Designing a nanobody against a Halobacillus DUF3237 protein

A site made mostly of loops poses a mixed chemical problem. On the DUF3237 domain-containing protein from Halobacillus, small hydrophobic side chains lie among charged groups, glycines and exposed backbone. A binder has to cover the greasy parts while compensating any polar group that it takes out of water.

Target sequence: MSRTISRGNNLIFHTDPGGQTIRAGKWVDVTKSYPDGINVSPFYTIRVFGGNRVVSEGPVTFKLIMKIDQVSFLMLDTITVSPGEQFTKTYDVPGTGLAIKAEADVGGGIDAVDVAVFGYKF

Starting nanobody: QVQLVESGGGLVQAGGSLRLSCAASGRTSIINAVGWFRRAPGKEREFVATIAWSGDETFYTDSVKGRFTISRDHAKNTVSLQMNSLRPEDTAVYYCAALRRFRSGGKYQKEFYWGQGTRVTVSA

In silico complex, binder last:
Amino acid sequence: MSRTISRGNNLIFHTDPGGQTIRAGKWVDVTKSYPDGINVSPFYTIRVFGGNRVVSEGPVTFKLIMKIDQVSFLMLDTITVSPGEQFTKTYDVPGTGLAIKAEADVGGGIDAVDVAVFGYKF
Amino acid sequence: QVQLVESGGGLVQAGGSLRLSCAASGRTSIINAVGWFRRAPGKEREFVATIAWSGDETFYTDSVKGRFTISRDHAKNTVSLQMNSLRPEDTAVYYCAALRRFRSGGKYQKEFYWGQGTRVTVSA
Repeated sequence: MSRTISRGNNLIFHTDPGGQTIRAGKWVDVTKSYPDGINVSPFYTIRVFGGNRVVSEGPVTFKLIMKIDQVSFLMLDTITVSPGEQFTKTYDVPGTGLAIKAEADVGGGIDAVDVAVFGYKF
Repeated sequence: QVQLVESGGGLVQAGGSLRLSCAASGRTSIINAVGWFRRAPGKEREFVATIAWSGDETFYTDSVKGRFTISRDHAKNTVSLQMNSLRPEDTAVYYCAALRRFRSGGKYQKEFYWGQGTRVTVSA
């Protein structure tokens, strides 16, 4: 296994530095700028960071959805994060596109999140 | 159990600046964040900016980014909103709000404490 694989691995998606607003009762598509999901097909693995800001009103639940083909999708993970906390997880890539959706656990307020995705090649 | 007193509203010409202040008293140890909301005539209240009660984390609605700055004076238990490059669409009653998060029965709950509001009018 060549160590040169790391030269092609980069940040492939992030939310705006000001954060992404999330509301209760509605799944917000954090990756909405990519209608077919973030293209992850070039990578063996991805690392996903999701953070819930300290100013958020309550916990946020993230859904990581992998597009396998034009009609097939896999729920890769579901993760709930309290205000001021974060997750970082690595996944083998079984498909072509990654969509990330988020919903606030408590209603009516301002919940703000940050998301980043990194890809790793051969 | 938390009282908020706003000040600093008024009339200003477009392009001008105002600084709003919100003084918190009472059981301030229960506060997680303090922010500003506004209500324009005929519209629903909207979020403007918030700052963590501890630390420096902030969050702004898109329409005020780069023009408004929220800050906290830890010594005086005050939160300020510096509003620059004001526009007529910023005309509203501005409310200070303190957020308390707590757990009850294993579930997160939230509670807001509101000030009375301060009027900001931006003339063309």

Every structure and binding change here comes from computational prediction, and none is measured. Residues are numbered sequentially along each chain, without an antibody numbering scheme.

At the start, the nanobody's CDR1 and CDR2 loops meet target V55, with CDR2 also reaching target R53, V54, I110 and A112. Framework residue F47 rests on target I110, and CDR3 gathers around target E57, P59 and P83. Each round edits the parent sequence, meaning the best nanobody so far.

Round 1 makes the change F59->L/F112->Y, and the predicted hold on the target is far tighter. Binder F59 touched target G18, G19, T21, I110 and A112, whereas the smaller leucine keeps the last two and adds V55. Binder Y112 still lies against target E57, and its hydroxyl adds a hydrogen bond to it. Either edit could explain the gain, and both enter the parent sequence.

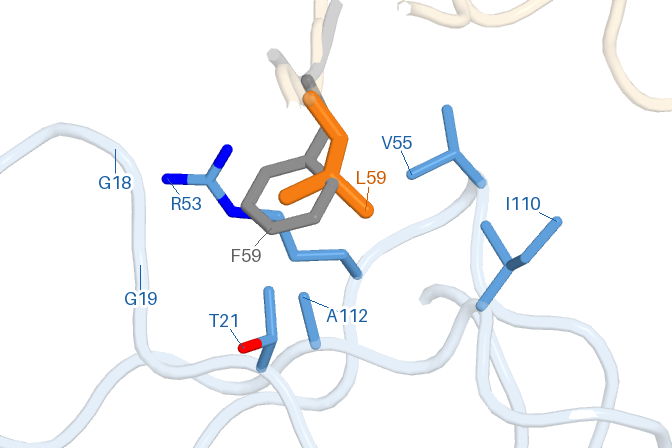
F59->L near target V55, I110 and A112, with the old side chain gray, the new one orange and target residues blue. Throughout, dashed lines are the polar contacts of just the one model drawn; the text follows the consensus of the predictions, so the two can differ.

In round 2, A33->T/E57->D enhances predicted affinity. Binder T33 meets target V55, as the alanine did. Binder E57 hydrogen-bonded to the backbone of target V54 and V55, and the shorter aspartate trades those bonds for a salt bridge with target R53. Binder T50, A52 and T58 lose contacts, but binder F37, F47 and L59 gain target G108, G109 and D111, respectively, so the benefit may come from a shift in how the nanobody sits. Both edits are kept.

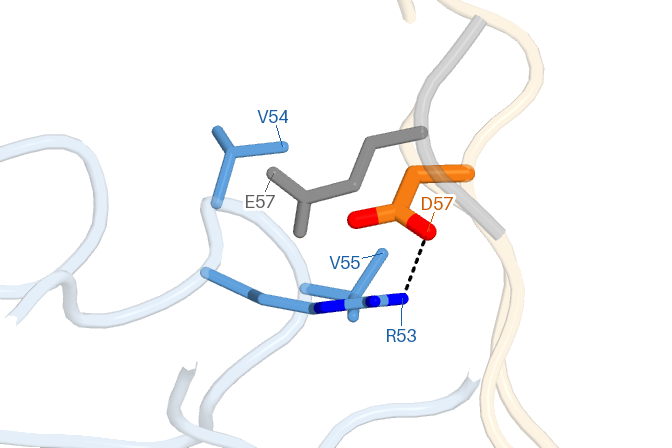
Binder E57->D beside target R53, V54 and V55.

In round 3, R101->E/K110->N leaves the nanobody a far weaker predicted binder. Binder R101 hydrogen-bonded to the backbone of target V54 and S56, and binder K110 formed salt bridges with target E57 and D105. The variant has no reliable placement, plausibly because it removes two positive charges and adds a negative one near an acidic surface. The parent sequence stands.

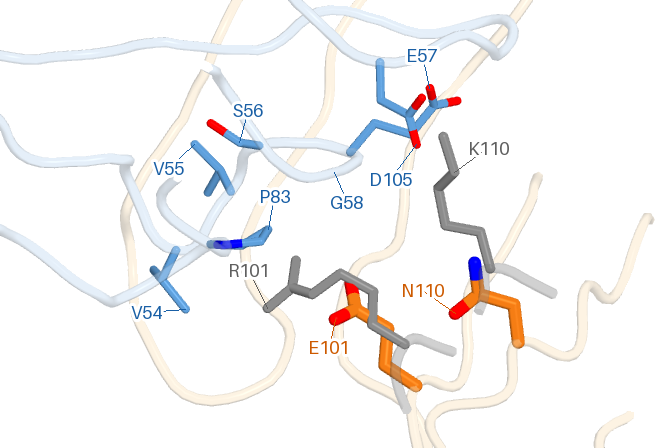
R101->E/K110->N overlaid on the parent's pose, near target V54, S56, E57 and D105.

The takeaway for round 4, I51->V/D57->Q/L59->I, is that predicted binding improves. Binder Q57 gives up the salt bridge but lies along target R53, V54 and V55 and restores the backbone hydrogen bonds. Its amide can both donate and accept, which may suit exposed backbone. Binder I59 keeps the leucine's partners, position 51 still only grazes target V55, and binder A52 now meets that valine. The edits cannot be credited separately, and all three are carried forward.

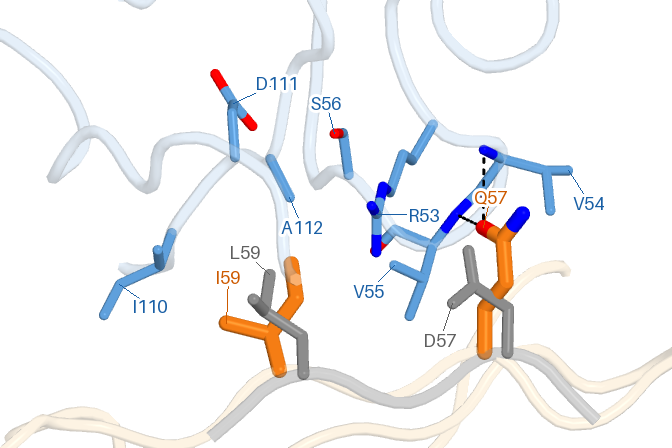
D57->Q/L59->I with target R53, V54, V55, I110 and A112.

Round 5 changes A52->Y/T58->A, and the modelled hold is looser. The tyrosine adds target V54 to the alanine's contact with V55, while binder position 58 stays marginal. These contacts do not explain the loss, and the edits are dropped.

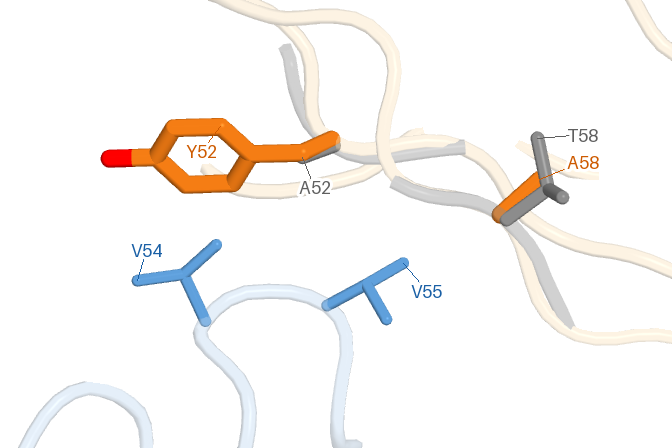
A52->Y/T58->A beside target V54 and V55.

In round 6, T33->A/V51->I/S104->R greatly reduces predicted affinity. Binder A33 only brushes target V55, where threonine sat against it. Binder position 51 remains peripheral, and neither residue at 104 makes a lasting contact. Some starting contacts return, but the framework loses target G108 and G109. This suggests that T33 helps seat the nanobody, and the parent sequence retains it.

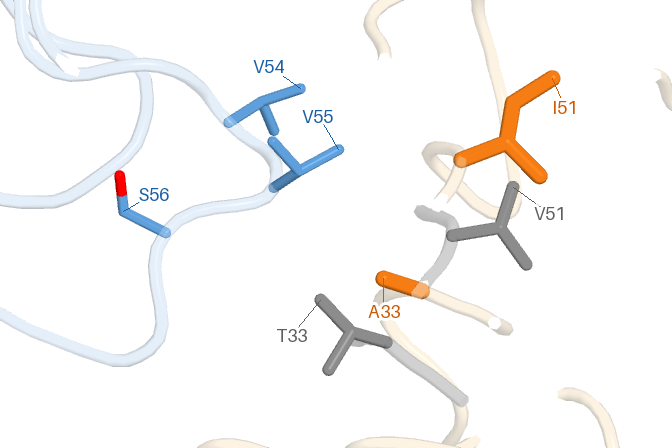
T33->A/V51->I near target V54, V55 and S56.

Round 7, Q57->D/Y112->R, yields a far weaker binder in the prediction. The aspartate retains only contact with target V55, without the glutamine's backbone bonds or its own earlier salt bridge. The arginine pairs with target E57 but gives up the tyrosine's packing. A new salt bridge apparently cannot offset those losses, and neither edit is kept.

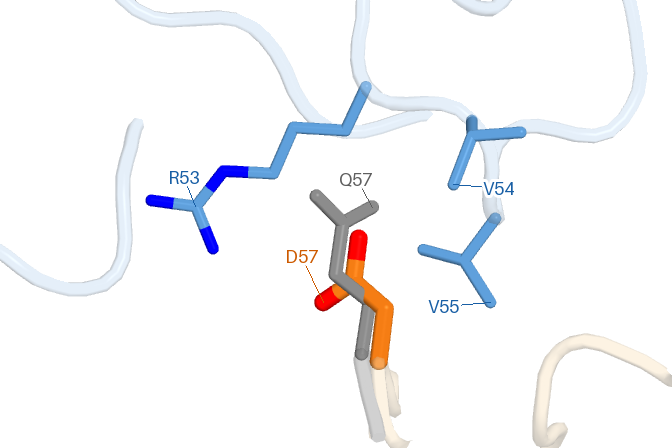
Q57->D beside target R53, V54 and V55.

For round 8, T50->L/Q57->F/R101->M, the takeaway is that computed binding deteriorates sharply. Binder T50 hardly reached the target, but Q57 and R101 both hydrogen-bonded to its backbone, which phenylalanine and methionine side chains cannot do. That is a likely cause, although the variant has no dependable pose to inspect. The parent sequence is unchanged.

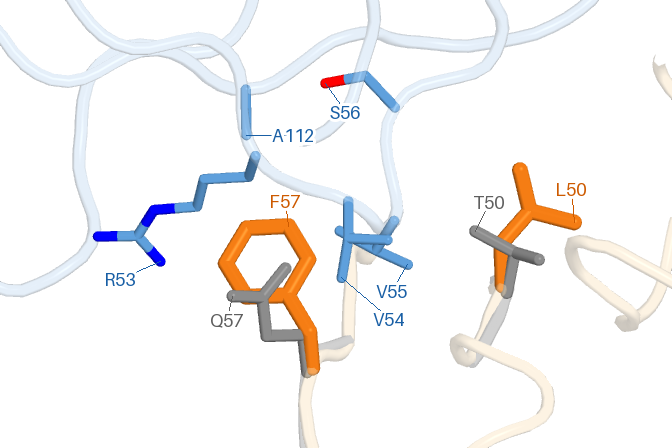
T50->L/Q57->F overlaid on the parent's pose, near target R53, V54, V55 and A112.

Round 9 changes Q57->E/I59->F, and the predicted hold is far looser. The glutamate keeps the backbone bond to target V54 but loses the one to V55, and the phenylalanine lets go of target D111 and A112. The framework also parts from target G108 and G109, perhaps because the bulky ring changes the fit. These two starting residues are not restored to the parent sequence.

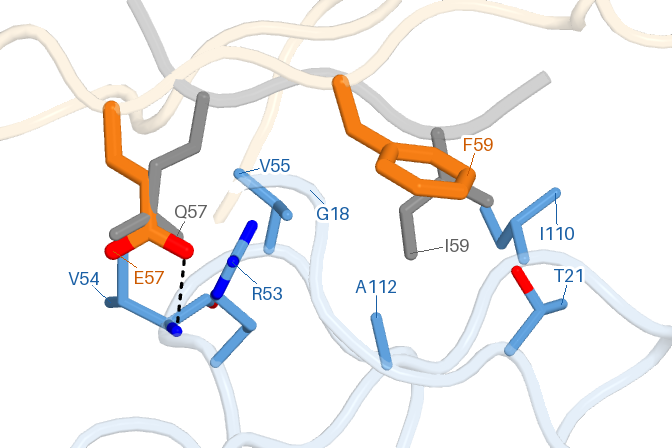
Q57->E/I59->F among target R53, V54, V55, I110 and A112.

In round 10, T33->V/Q57->E/I59->F greatly reduces modelled affinity. Valine meets target V55 as the similarly shaped threonine did, and binder F59 reaches target G18 while losing D111. The backbone bond to target V55 and the contacts with target G108 and G109 disappear again. Valine does not rescue the other two edits, and the variant is discarded.

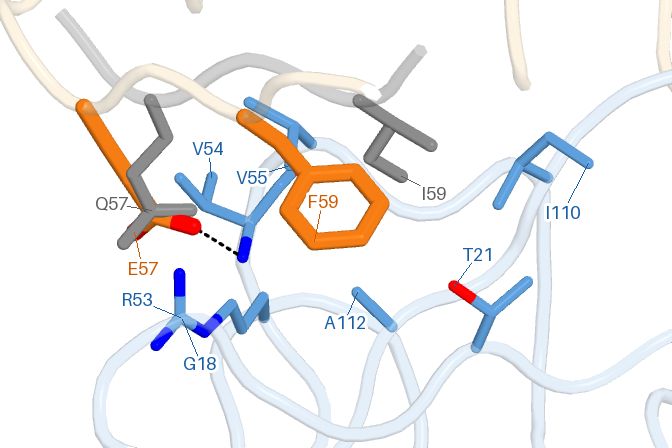
Q57->E/I59->F with target G18, V54, V55, I110 and A112.

In round 11, Q57->F/R101->F/R103->T leaves a much weaker predicted binder. The two rings cannot replace the bonds that binder Q57 and R101 made to the target backbone, and the hydrogen bond from binder R103 to target S82 may go too. No trustworthy pose emerges to confirm this, and the parent sequence stays.

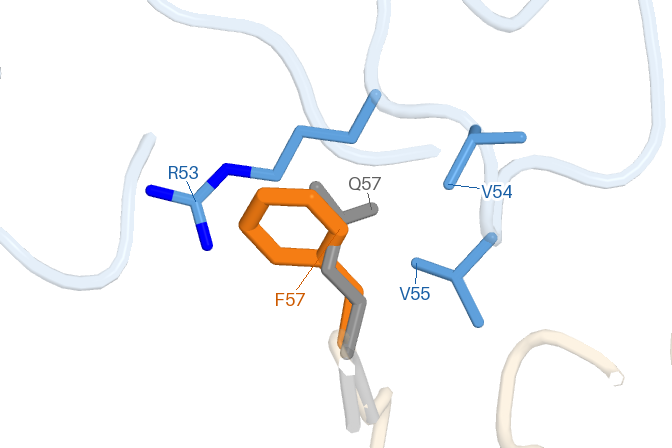
Q57->F overlaid on the parent's pose, beside target R53, V54 and V55.

The takeaway for round 12, Q57->E/I59->F/R103->I, is that expected binding falls steeply. Binder I103 loses the arginine's bond to target S82, binder E57 misses the backbone of target V55, and contacts with target G108, G109 and D111 vanish. The first two edits fared badly without the third in round 9, so this says little about position 103. Nothing is carried forward.

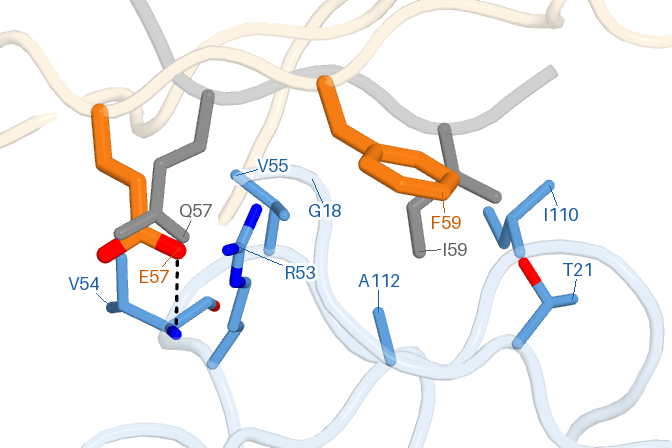
Q57->E/I59->F near target R53, V55, I110 and A112.

Round 13 changes T33->M/K110->H, and the computed hold is far looser. The variant cannot be placed with confidence. Methionine may be too long for the threonine's spot against target V55. Histidine, shorter than lysine and mostly neutral, is unlikely to preserve the salt bridge to target E57 or the bond to the backbone of target V106. Both edits are dropped.

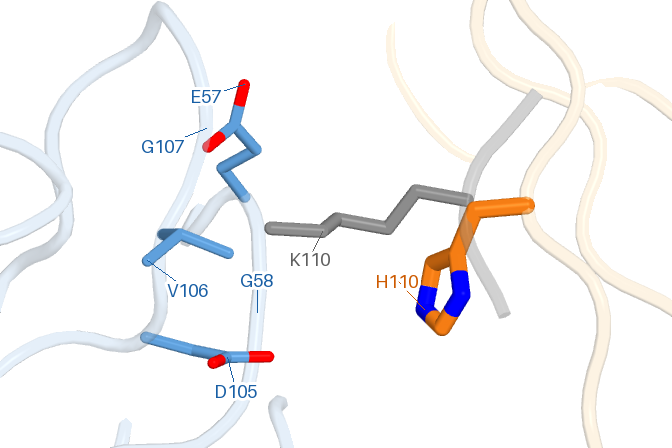
K110->H overlaid on the parent's pose, near target E57, D105 and V106.

In round 14, A52->I/I59->N sharply reduces predicted affinity. Binder A52 and I59 both touched target V55, with I59 also covering target I110, D111 and A112. The new pose is uncertain, but crowding at 52 or a polar amide on a largely hydrophobic patch could each be responsible. The parent sequence stands.

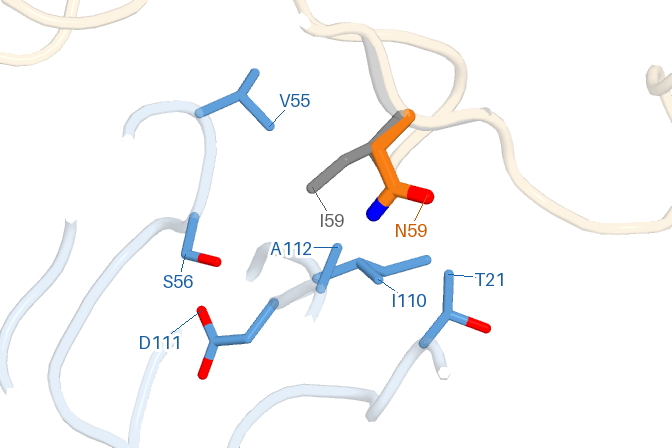
I59->N overlaid on the parent's pose, near target V55, I110 and A112.

Round 15, Q57->H/Y108->N, gives a far weaker modelled binder. Histidine touches target V54 and V55 but loses R53 and the backbone bonds. Binder Y108 spread its ring over target G58, P59 and P83, whereas asparagine only skims P59 and S82. Aromatic rings pack well on prolines, so both losses may matter, and neither edit is kept.

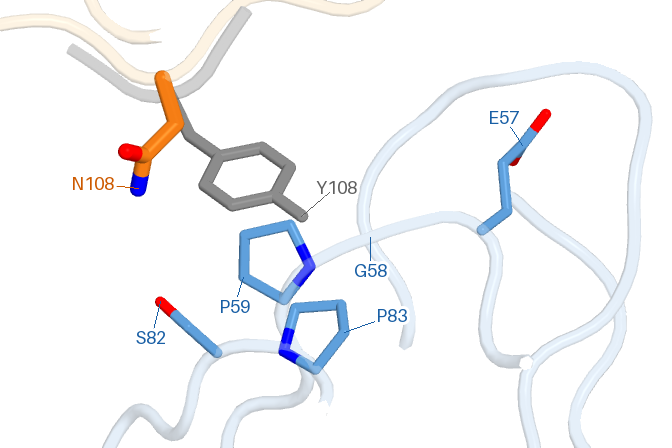
Y108->N beside target G58, P59, S82 and P83.

For round 16, Q57->D/I59->F, the takeaway is that predicted binding deteriorates greatly. Aspartate touches only target V54 and makes no backbone bond. Phenylalanine gains target T21 and loses D111, and the framework leaves target G108 and G109, as it does whenever this ring is restored. The variant is set aside.

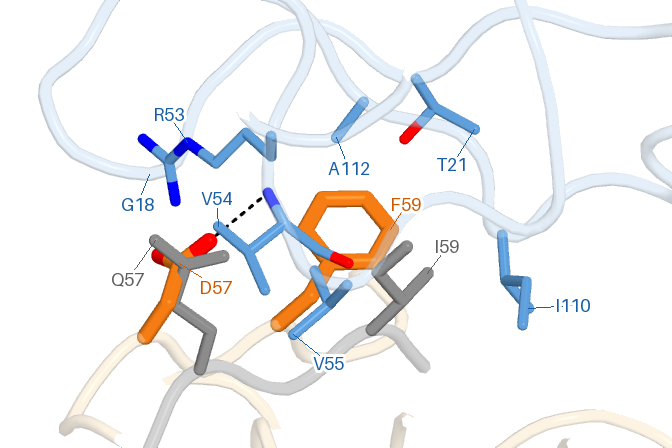
Q57->D/I59->F among target T21, V54, V55, I110 and A112.

Round 17 changes T58->N/R101->T, and the expected hold is far looser. Binder position 58 remains marginal. Binder T101 merely grazes target E57, losing the arginine's backbone bonds to target V54 and S56 and its contact with P83. Binder Y112 also stops packing against target E57. Removing the arginine is the likelier cause, and the parent sequence is retained.

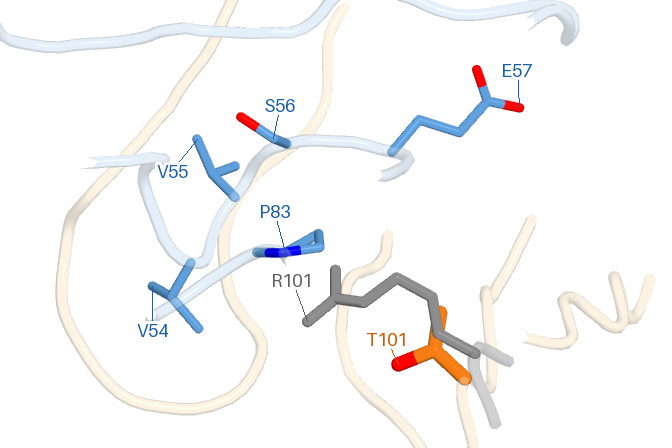
R101->T near target V54, S56, E57 and P83.

The best design overall comes from round 4 and differs from the start by A33->T/I51->V/E57->Q/F59->I/F112->Y. It is predicted to bind far better than the starting nanobody, and its interface is modelled with confidence.

Final sequence: QVQLVESGGGLVQAGGSLRLSCAASGRTSIINTVGWFRRAPGKEREFVATVAWSGDQTIYTDSVKGRFTISRDHAKNTVSLQMNSLRPEDTAVYYCAALRRFRSGGKYQKEYYWGQGTRVTVSA

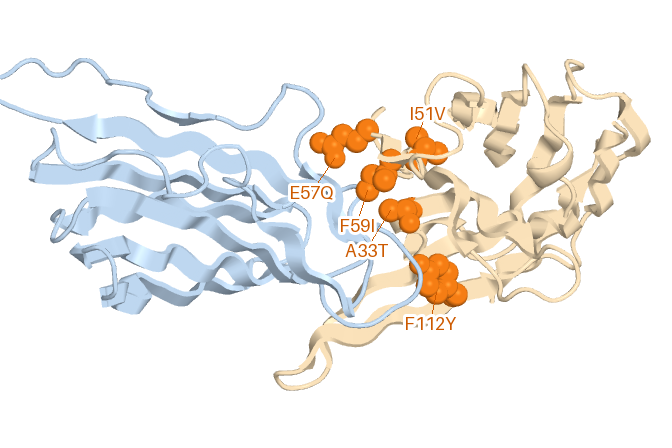
The final complex, with the target pale blue, the binder pale orange and side chains that differ from the start as orange spheres.

Because every round combines edits, the preferences of single positions are inferences. The predictions favor a binder that hydrogen-bonds to the target backbone from V54 to S56, using a glutamine at binder position 57 and an arginine at 101. They favor compact side chains around target V55: threonine at binder position 33, alanine at 52, and isoleucine or leucine at 59, which also spans target I110 and A112. This arrangement goes with binder F37 and F47 resting on target G108 and G109. In CDR3, they favor L99, the positive K110 and the hydrogen-bonding Y112 around target E57, with the ring of Y108 over the target's prolines.

The predictions argue against replacing binder R101 or K110, adding bulk at 52, putting an aromatic or polar residue at 59, and trading Q57 for an acid or a ring. They also caution against trusting one new contact or salt bridge without checking what the rest of the interface gives up.